The surface this antibody Fv covered on the ribosomal silencing factor RsfS, from a Bacillota bacterium, combined a largely nonpolar loop, the face of a sheet and a helical stretch bearing tyrosines, with charged residues around them. Every structure and binding outcome here came from computation, not from experiment.

Target: MHRFRRRWIRPASISSSSWEGIIAASERGESTLTPTEIATHAARIALDKRASDVQILDLQGLTIMTDYFVIASGDNVQLVRAVCNGISEYLEERGVYYRRLEGWDEARWVLMDYGDVIVHVFQDDARKYYDLERLWGDAPRLRPVGEGETLRLVGVDE

Starting binder: VH: QVQLVQSGAEVKKPGSSVKVSCKASGGTSRPLSISWVRQAPGQGLEWMGGIISSEGTINYAQKFQGRVTITADESTSTAYMELSSLRSEDTAVYYCARLIGRDYIIEFWGQGTLVTVSS VL: DIVMTQSPDSLAVSLGERATINCKSSQSLEDEFGFFQKLAWYQQKPGQPPKLLIYWAFLRVSGVPDRFSGSGSGTDFTLTISSLQAEDVAVYYCQQAPNDLATFGQGTKVEIK

Predicted complex (target, then binder):
Amino acid sequence: MHRFRRRWIRPASISSSSWEGIIAASERGESTLTPTEIATHAARIALDKRASDVQILDLQGLTIMTDYFVIASGDNVQLVRAVCNGISEYLEERGVYYRRLEGWDEARWVLMDYGDVIVHVFQDDARKYYDLERLWGDAPRLRPVGEGETLRLVGVDE
Amino acid sequence: QVQLVQSGAEVKKPGSSVKVSCKASGGTSRPLSISWVRQAPGQGLEWMGGIISSEGTINYAQKFQGRVTITADESTSTAYMELSSLRSEDTAVYYCARLIGRDYIIEFWGQGTLVTVSS
Amino acid sequence: DIVMTQSPDSLAVSLGERATINCKSSQSLEDEFGFFQKLAWYQQKPGQPPKLLIYWAFLRVSGVPDRFSGSGSGTDFTLTISSLQAEDVAVYYCQQAPNDLATFGQGTKVEIK
């Protein structure tokens, strides 16, 4: 179910020094994907998985909580989970793992905590209720453009 | 980064009032959202009230209702807390604290202002 | 009014051992969806202002060590320090923030045994 959380727990068969090497390699993977790149890829994948109302909130300089929120909607449990799985699988292949995942079972709001990026995938009723966009109404809104090597973030409005 | 700088320590007599200032700096355009929290010597944290100045919203803890006045001046990025009818049990460190967005969860704290009430 | 009650009032733990601090609210902090709780944990060292460690019951602030974790829901919340370090000696406070009001727990003093 939540395979990423199990990768952060050291297996008993792996020595402490070997585990530190595995963590260091993961950190090198995280250093090659910046918070901006993580947010950009998460949003792109959400769009590719048919999520709606995909937004990125740029929280840099506004709070100590994190650098970015990625927010997307899915119509049902299956779509919400598919979006989350698509994001986590893509990032895992590049050495990036969430520290914590919450809300998976009901999937009305799934939260994936990547540290400097927090991914939120909602069903519509939960999204309207929590209204994270209003909570951070002062944050610049961004969207992904391009694909592959041209993938980048741009402002949503003027 | 946001910084909160408070006015200096004060010594007051019972029955008087104190007004503590809290200036926010660090280059955010966000309206002030500030809580005031006090801590008597050897005691815990006690929320007094807070202001979300963009909405004109002010909330006070019931214990301080009628004695505390919280205001903000957006043009100077400064919030104020005035506590009247001081008693010796009001001796405490008074903190201003910047809220996360519009939540009353605190992300930044001022350095604290000691107010001593003694005869 | 919501009352936040921490337990224990003080705690002595050997270096490297687990420290567990409980916080109980007099009313449920769950919202309509029963999902994320507006509860925070703060660390205060002597002579310093408090510092935010955990928000929304479980989200660790950037730069806070991995040994700190938050959990719980409804009325019962826990701060866990998985392996106590010398620099973790402090008083810890929980704080609720629903409905535009705030209340702190009375604090839990953590010391080295």

Binder residues are marked HC (heavy chain) or LC (light chain), and unmarked residues belong to the target. Numbering is sequential along each chain. Each mutant was built from and compared with the baseline, the best design up to that point.

The predicted affinity of LC E30T + LC F36M + LC R60Q stayed level with the baseline, so the starting design was retained. LC Met36 kept the phenylalanine's contact with Trp109 but exchanged Glu102 and Leu111 for Tyr130. LC Gln60 removed a positive charge near Arg99 but also lost a backbone hydrogen bond to it. LC position 30 made no steady contact either way. Gains and losses may have cancelled.

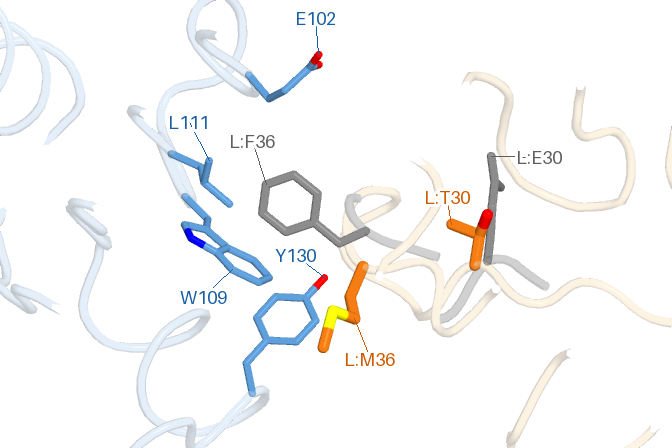
LC F36M and LC E30T are shown with Glu102, Trp109, Leu111 and Tyr130, with old side chains gray, new ones orange and target residues blue. In every panel, a dashed line is a polar contact in that particular model; the text counts only contacts that most of the models share.

For HC I100V + HC E107Y + HC F108L, modelled binding deteriorated. In CDR-H3, HC Glu107 had hydrogen-bonded to Thr63 and the backbone of Ile64, whereas tyrosine merely rested against Leu62 and Thr63. The smaller HC Val100 lost Met65, and HC Leu108 lost Ile64. Together, these edits probably loosened the hold on the target's loop.

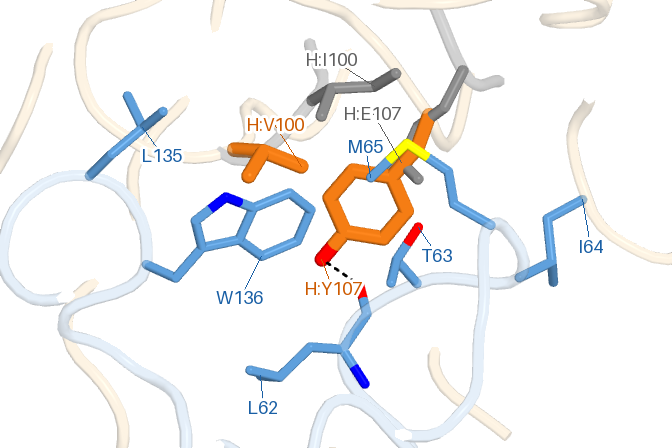
HC E107Y and HC I100V are shown with Leu62, Thr63, Ile64, Met65 and Trp136.

As a result of HC P31E + HC F108D + LC L59M, predicted affinity fell sharply. The complex could not be modelled reliably, so explanations rest on the old contacts. HC Phe108 had covered Ile64, a poor partner for a charged aspartate, and HC Pro31 had grazed Asp138, which might repel glutamate. LC Leu59 had lain against Leu111 and Asp113.

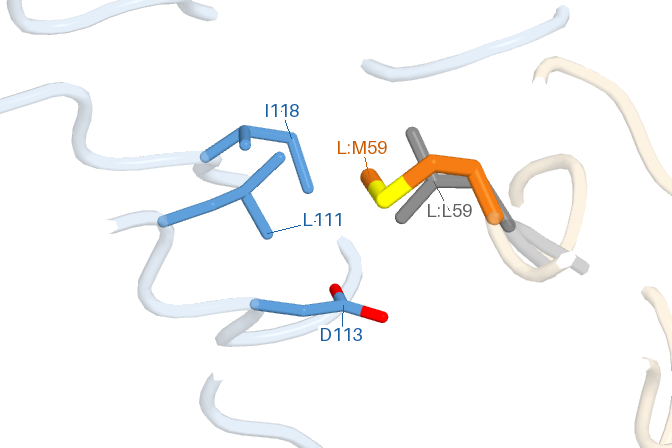
LC L59M is shown with Leu111, Asp113 and Ile118.

With HC D103N + LC D31A, the binder was expected to bind less well. LC Ala31 in CDR-L1 still touched Tyr130 but could not make the aspartate's hydrogen bond. That loss was the likelier cause, since HC position 103 had no steady contact before or after.

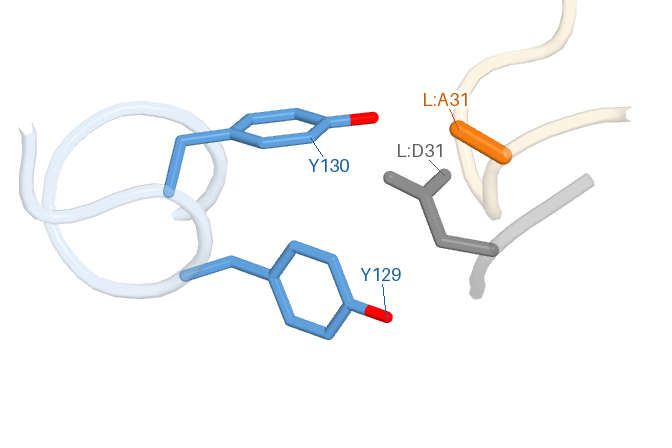
LC D31A is shown with Tyr129 and Tyr130.

HC S29F + HC E107D made the binder superior in predicted binding, and this mutant became the baseline. The shorter HC Asp107 preserved the hydrogen bond to Thr63 and touched Met65 instead of Ile64. HC Arg98 replaced HC Arg30 in bonding to the Leu62 backbone, while the salt bridge from HC Glu55 to Arg134 disappeared. HC position 29 made no steady contact in either form. The loop may have fitted better, but neither edit could be credited alone.

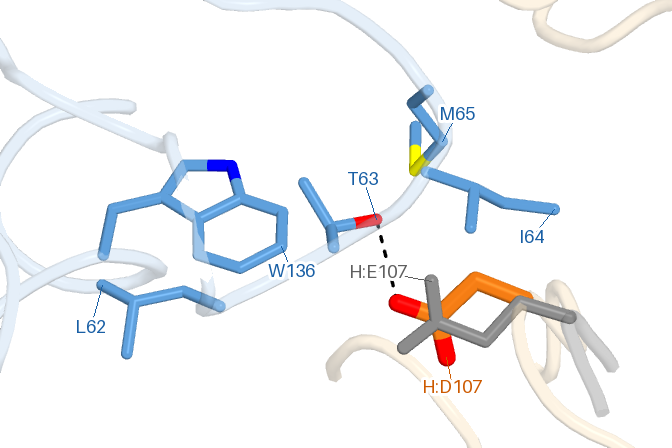
HC E107D is shown with Leu62, Thr63, Ile64, Met65 and Trp136.

The computed affinity of HC R30K + HC G101F + LC F35T sank below the baseline. New contacts did appear: HC Lys30 bonded to Asp138 through its backbone, HC Phe101 reached Met65, Leu132 and Leu135, and LC Thr35 bonded to the Trp109 backbone. However, LC position 35 lost its ring and its contact with Gly103, and LC Trp56 lost Phe69 and Leu132. The added bulk in CDR-H3 may have displaced useful packing.

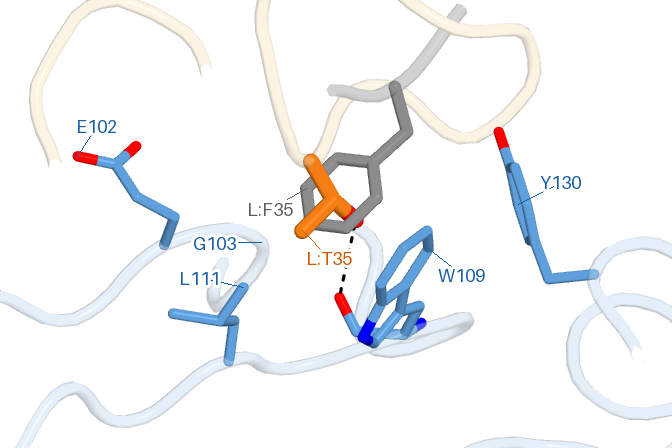
LC F35T is shown with Glu102, Gly103 and Trp109.

For HC D107S + LC E32V, modelled binding deteriorated greatly. HC Ser107 only brushed Thr63 and Ile64, losing the aspartate's hydrogen bond, and HC Arg98 released the Leu62 backbone. LC Val32 made closer contact with Tyr129, evidently without compensating. As with the earlier tyrosine, the result suggested that HC position 107 benefited from a carboxylate facing Thr63.

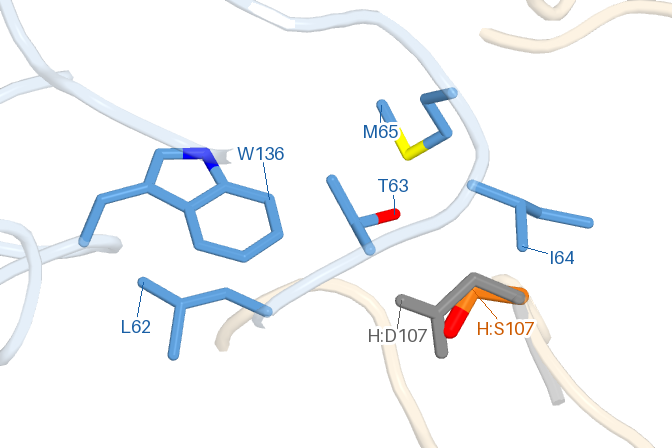
HC D107S is shown with Thr63, Ile64 and Met65.

LC F36M + LC V61W + LC S62I caused a large drop in predicted affinity and left no dependable model of the complex. In CDR-L2, LC Val61 had nestled against Ile64 and Met65, while LC Ser62 had bonded to their backbone and to Asp116. Tryptophan may have crowded the loop, and isoleucine had no hydroxyl to offer Asp116. LC F36M was less suspect, having been tolerated earlier.

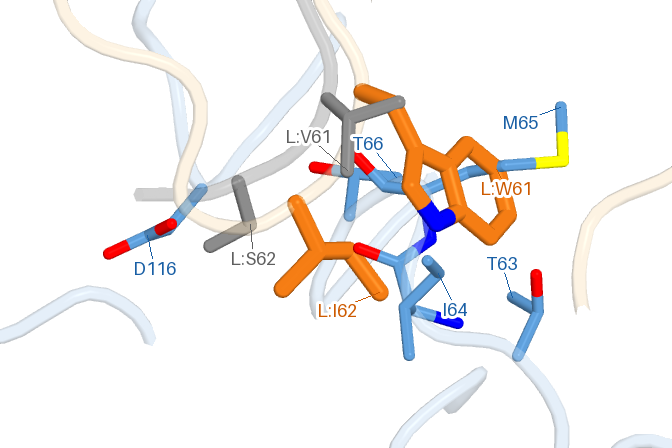
LC S62I and LC V61W are shown with Ile64, Met65 and Asp116, with the mutant laid onto the earlier design's pose.

With LC F33W + LC Y55H + LC F58Y, the binder was predicted to bind far worse, and its placement was again uncertain. LC Phe33 had been surrounded by Arg108, Asp125, Ala126, Tyr129 and Tyr130, a site possibly too tight for tryptophan. LC Tyr55 had touched Met65, and LC Phe58 had lain across Arg100, Glu102 and Leu111. Keeping every position aromatic was not enough.

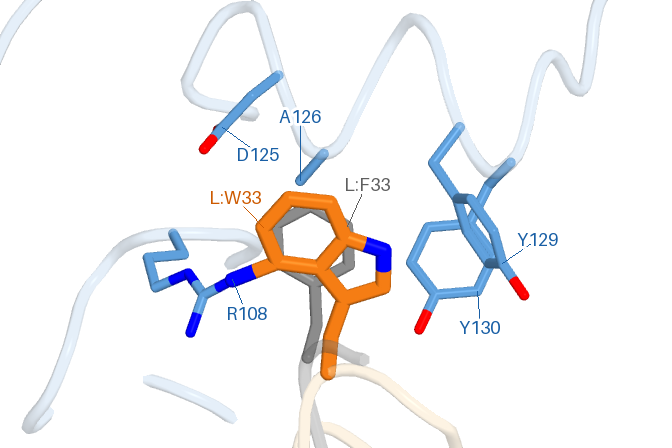
LC F33W is shown with Arg108, Asp125, Ala126, Tyr129 and Tyr130.

In computed binding, HC P31S + LC F33Y + LC F36M surpassed the baseline and replaced it. LC Tyr33 kept the phenylalanine's neighbours and added a hydrogen bond to Asp125, a plausible source of the gain because a hydroxyl adds little bulk. LC Met36 traded Leu111 for Tyr130, HC Ser31 grazed Asp138, and HC Glu55 regained its salt bridge with Arg134.

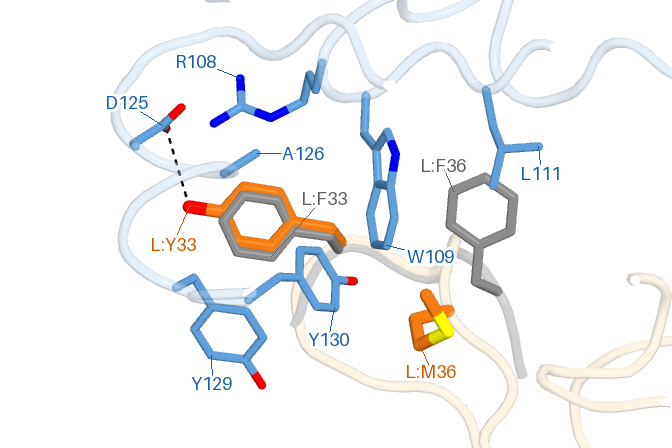
LC F33Y and LC F36M are shown with Trp109, Leu111, Asp125 and Tyr130.

The predicted affinity of HC S31R + HC R98K + LC D31W fell below the baseline. HC Arg31 still only grazed Asp138, and HC Lys98 maintained the bond to the Leu62 backbone. LC Trp31 lay against Tyr129 and Tyr130 but, like alanine before it, lost the hydrogen bond to Tyr130. That polar contact seemed more valuable than a larger ring, although HC Ile100 also lost Leu135.

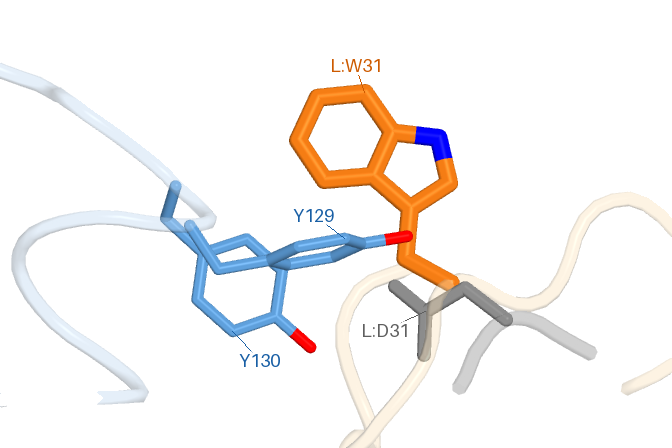
LC D31W is shown with Tyr129 and Tyr130.

For HC I100W + HC R102Q + LC Y55I, modelled binding improved, and all these edits were carried forward. HC Ile100 had touched Leu135 and Trp136, whereas tryptophan also reached Met65 and Phe69 and hydrogen-bonded to Thr63. HC Gln102 removed a likely repulsion from Arg134 and formed a backbone bond with Leu135. The framework residue LC Ile55 kept contact with Met65. CDR-H1 also engaged, with HC Thr28 bonding to Gly61, HC Phe29 meeting Leu62 and HC Ser31 bonding to Asp138.

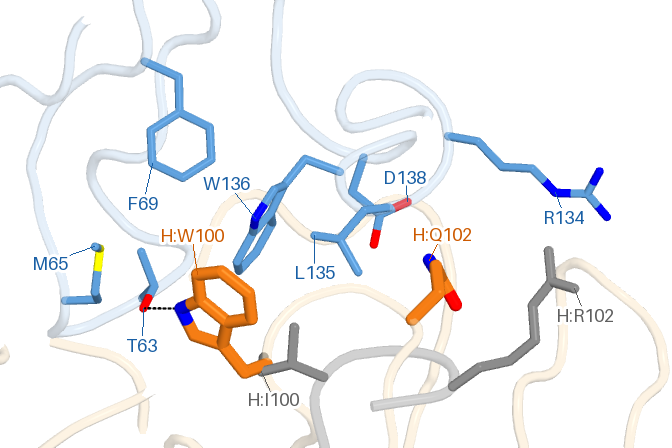
HC I100W and HC R102Q are shown with Thr63, Met65, Phe69, Arg134, Leu135 and Trp136.

As a result of HC T28R + HC D103L + LC F58L, expected affinity decreased steeply, and no trustworthy pose emerged. Leucine may have covered Arg100, Glu102 and Leu111 less well than the flat ring of LC Phe58. HC Thr28 had bonded to Gly61 through its backbone and HC Asp103 had only skimmed Leu135, so their roles were harder to judge.

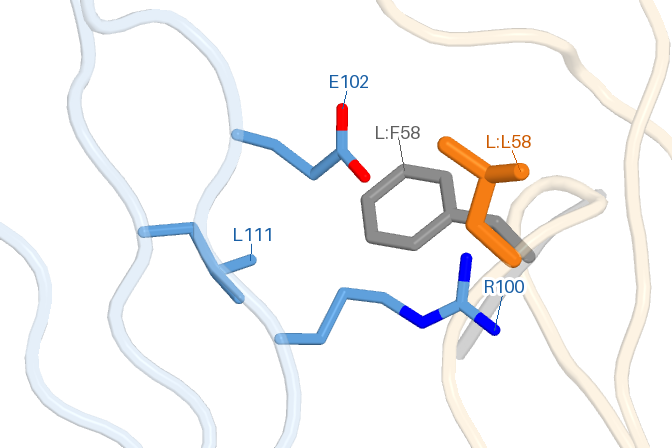
LC F58L is shown with Arg100, Glu102 and Leu111.

With HC T28Y + HC R30Y + LC V61M, the binder ended up far weaker in the prediction. Both tyrosines touched Asp138, and HC Tyr28 also met Leu62, but the bond to Gly61 vanished. HC Phe29 lost Leu62, and HC Ser31 lost its bonds to Asp138. LC Met61 kept the valine's partners, making disturbance of CDR-H1 the more apparent explanation.

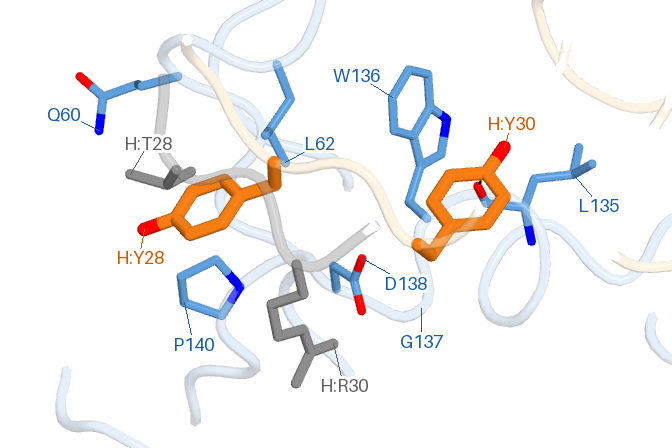
HC T28Y and HC R30Y are shown with Leu62 and Asp138.

HC Q102R + LC F35S + LC I55Y left the binder inferior to the baseline in predicted binding. LC Phe35 had covered Glu102, Gly103, Trp109 and Leu111, while serine only brushed Gly103. Restoring HC Arg102 lost the backbone bond with Leu135, and CDR-H1 contacts also receded. LC Tyr55 still touched Met65, so the other edits were the likelier causes.

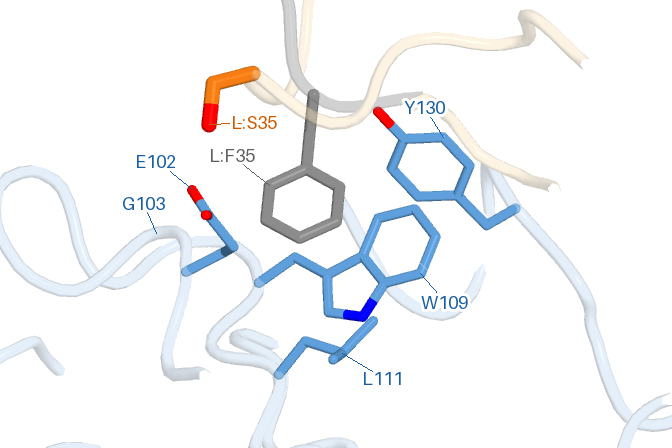
LC F35S is shown with Glu102, Gly103, Trp109 and Leu111.

The computed affinity of HC F29E + HC G101D sank far below the baseline. HC Glu29 gave up Leu62 and lay near Asp138, where like charges could repel. HC Asp101 only skimmed Arg134 and Leu135, forming no salt bridge. CDR-H1 lost bonds to Gly61 and Asp138, and a new salt bridge from LC Asp66 to Arg99 did not make up the difference.

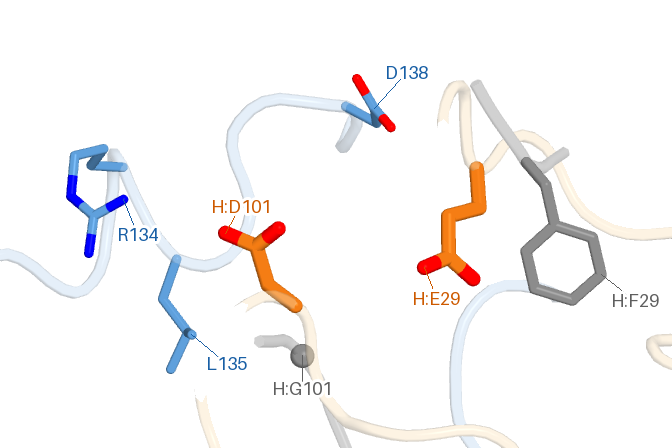
HC G101D and HC F29E are shown with Arg134, Leu135 and Asp138, with the old binder laid onto the new pose.

For HC W100I + LC Q37K + LC I55Y, predicted binding was about unchanged, and the baseline stood. HC Ile100 lost Thr63, Met65 and Phe69, while LC Tyr55 kept Met65. LC Lys37 reached Trp109 and Tyr130, where glutamine had made no steady contact. Either this offset the losses, or the tryptophan mattered less than its contacts implied.

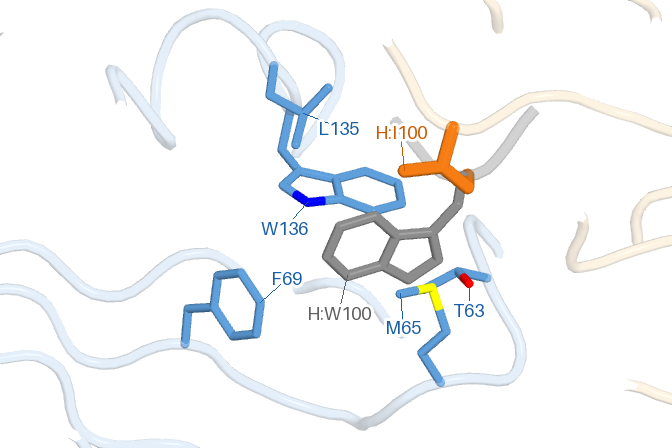
HC W100I is shown with Thr63, Met65, Phe69, Leu135 and Trp136.

The best design overall carried HC S29F + HC P31S + HC I100W + HC R102Q + HC E107D and LC F33Y + LC F36M + LC Y55I. It was predicted to bind far better than the start, with a confidently modelled interface.

Final binder: VH: QVQLVQSGAEVKKPGSSVKVSCKASGGTFRSLSISWVRQAPGQGLEWMGGIISSEGTINYAQKFQGRVTITADESTSTAYMELSSLRSEDTAVYYCARLWGQDYIIDFWGQGTLVTVSS VL: DIVMTQSPDSLAVSLGERATINCKSSQSLEDEYGFMQKLAWYQQKPGQPPKLLIIWAFLRVSGVPDRFSGSGSGTDFTLTISSLQAEDVAVYYCQQAPNDLATFGQGTKVEIK

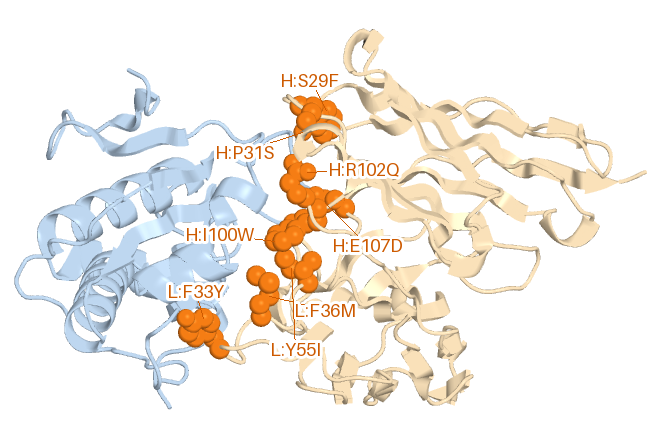
The final complex is shown with the target pale blue, the binder pale orange and side chains that differ from the start as orange spheres.

Although edits were always tested in groups, the predictions favored a consistent chemistry. On the Leu62 to Met65 loop, they favored aspartate at HC 107 for Thr63, phenylalanines at HC 29 and 108, and compact residues at LC 61 and 62, with a serine hydroxyl for Asp116. Beside Leu135 and Trp136, they favored tryptophan or isoleucine at HC 100, glycine at HC 101 and neutral glutamine at HC 102.

On the sheet around Trp109 and Leu111, they favored phenylalanines at LC 35 and 58 and accepted methionine at LC 36. On the helical stretch, they favored tyrosine at LC 33 for Asp125 and aspartate at LC 31 for Tyr130. They disfavored acids near Asp138 or against the loop's nonpolar side chains, extra bulk at snug sites, and trading established hydrogen bonds for packing alone.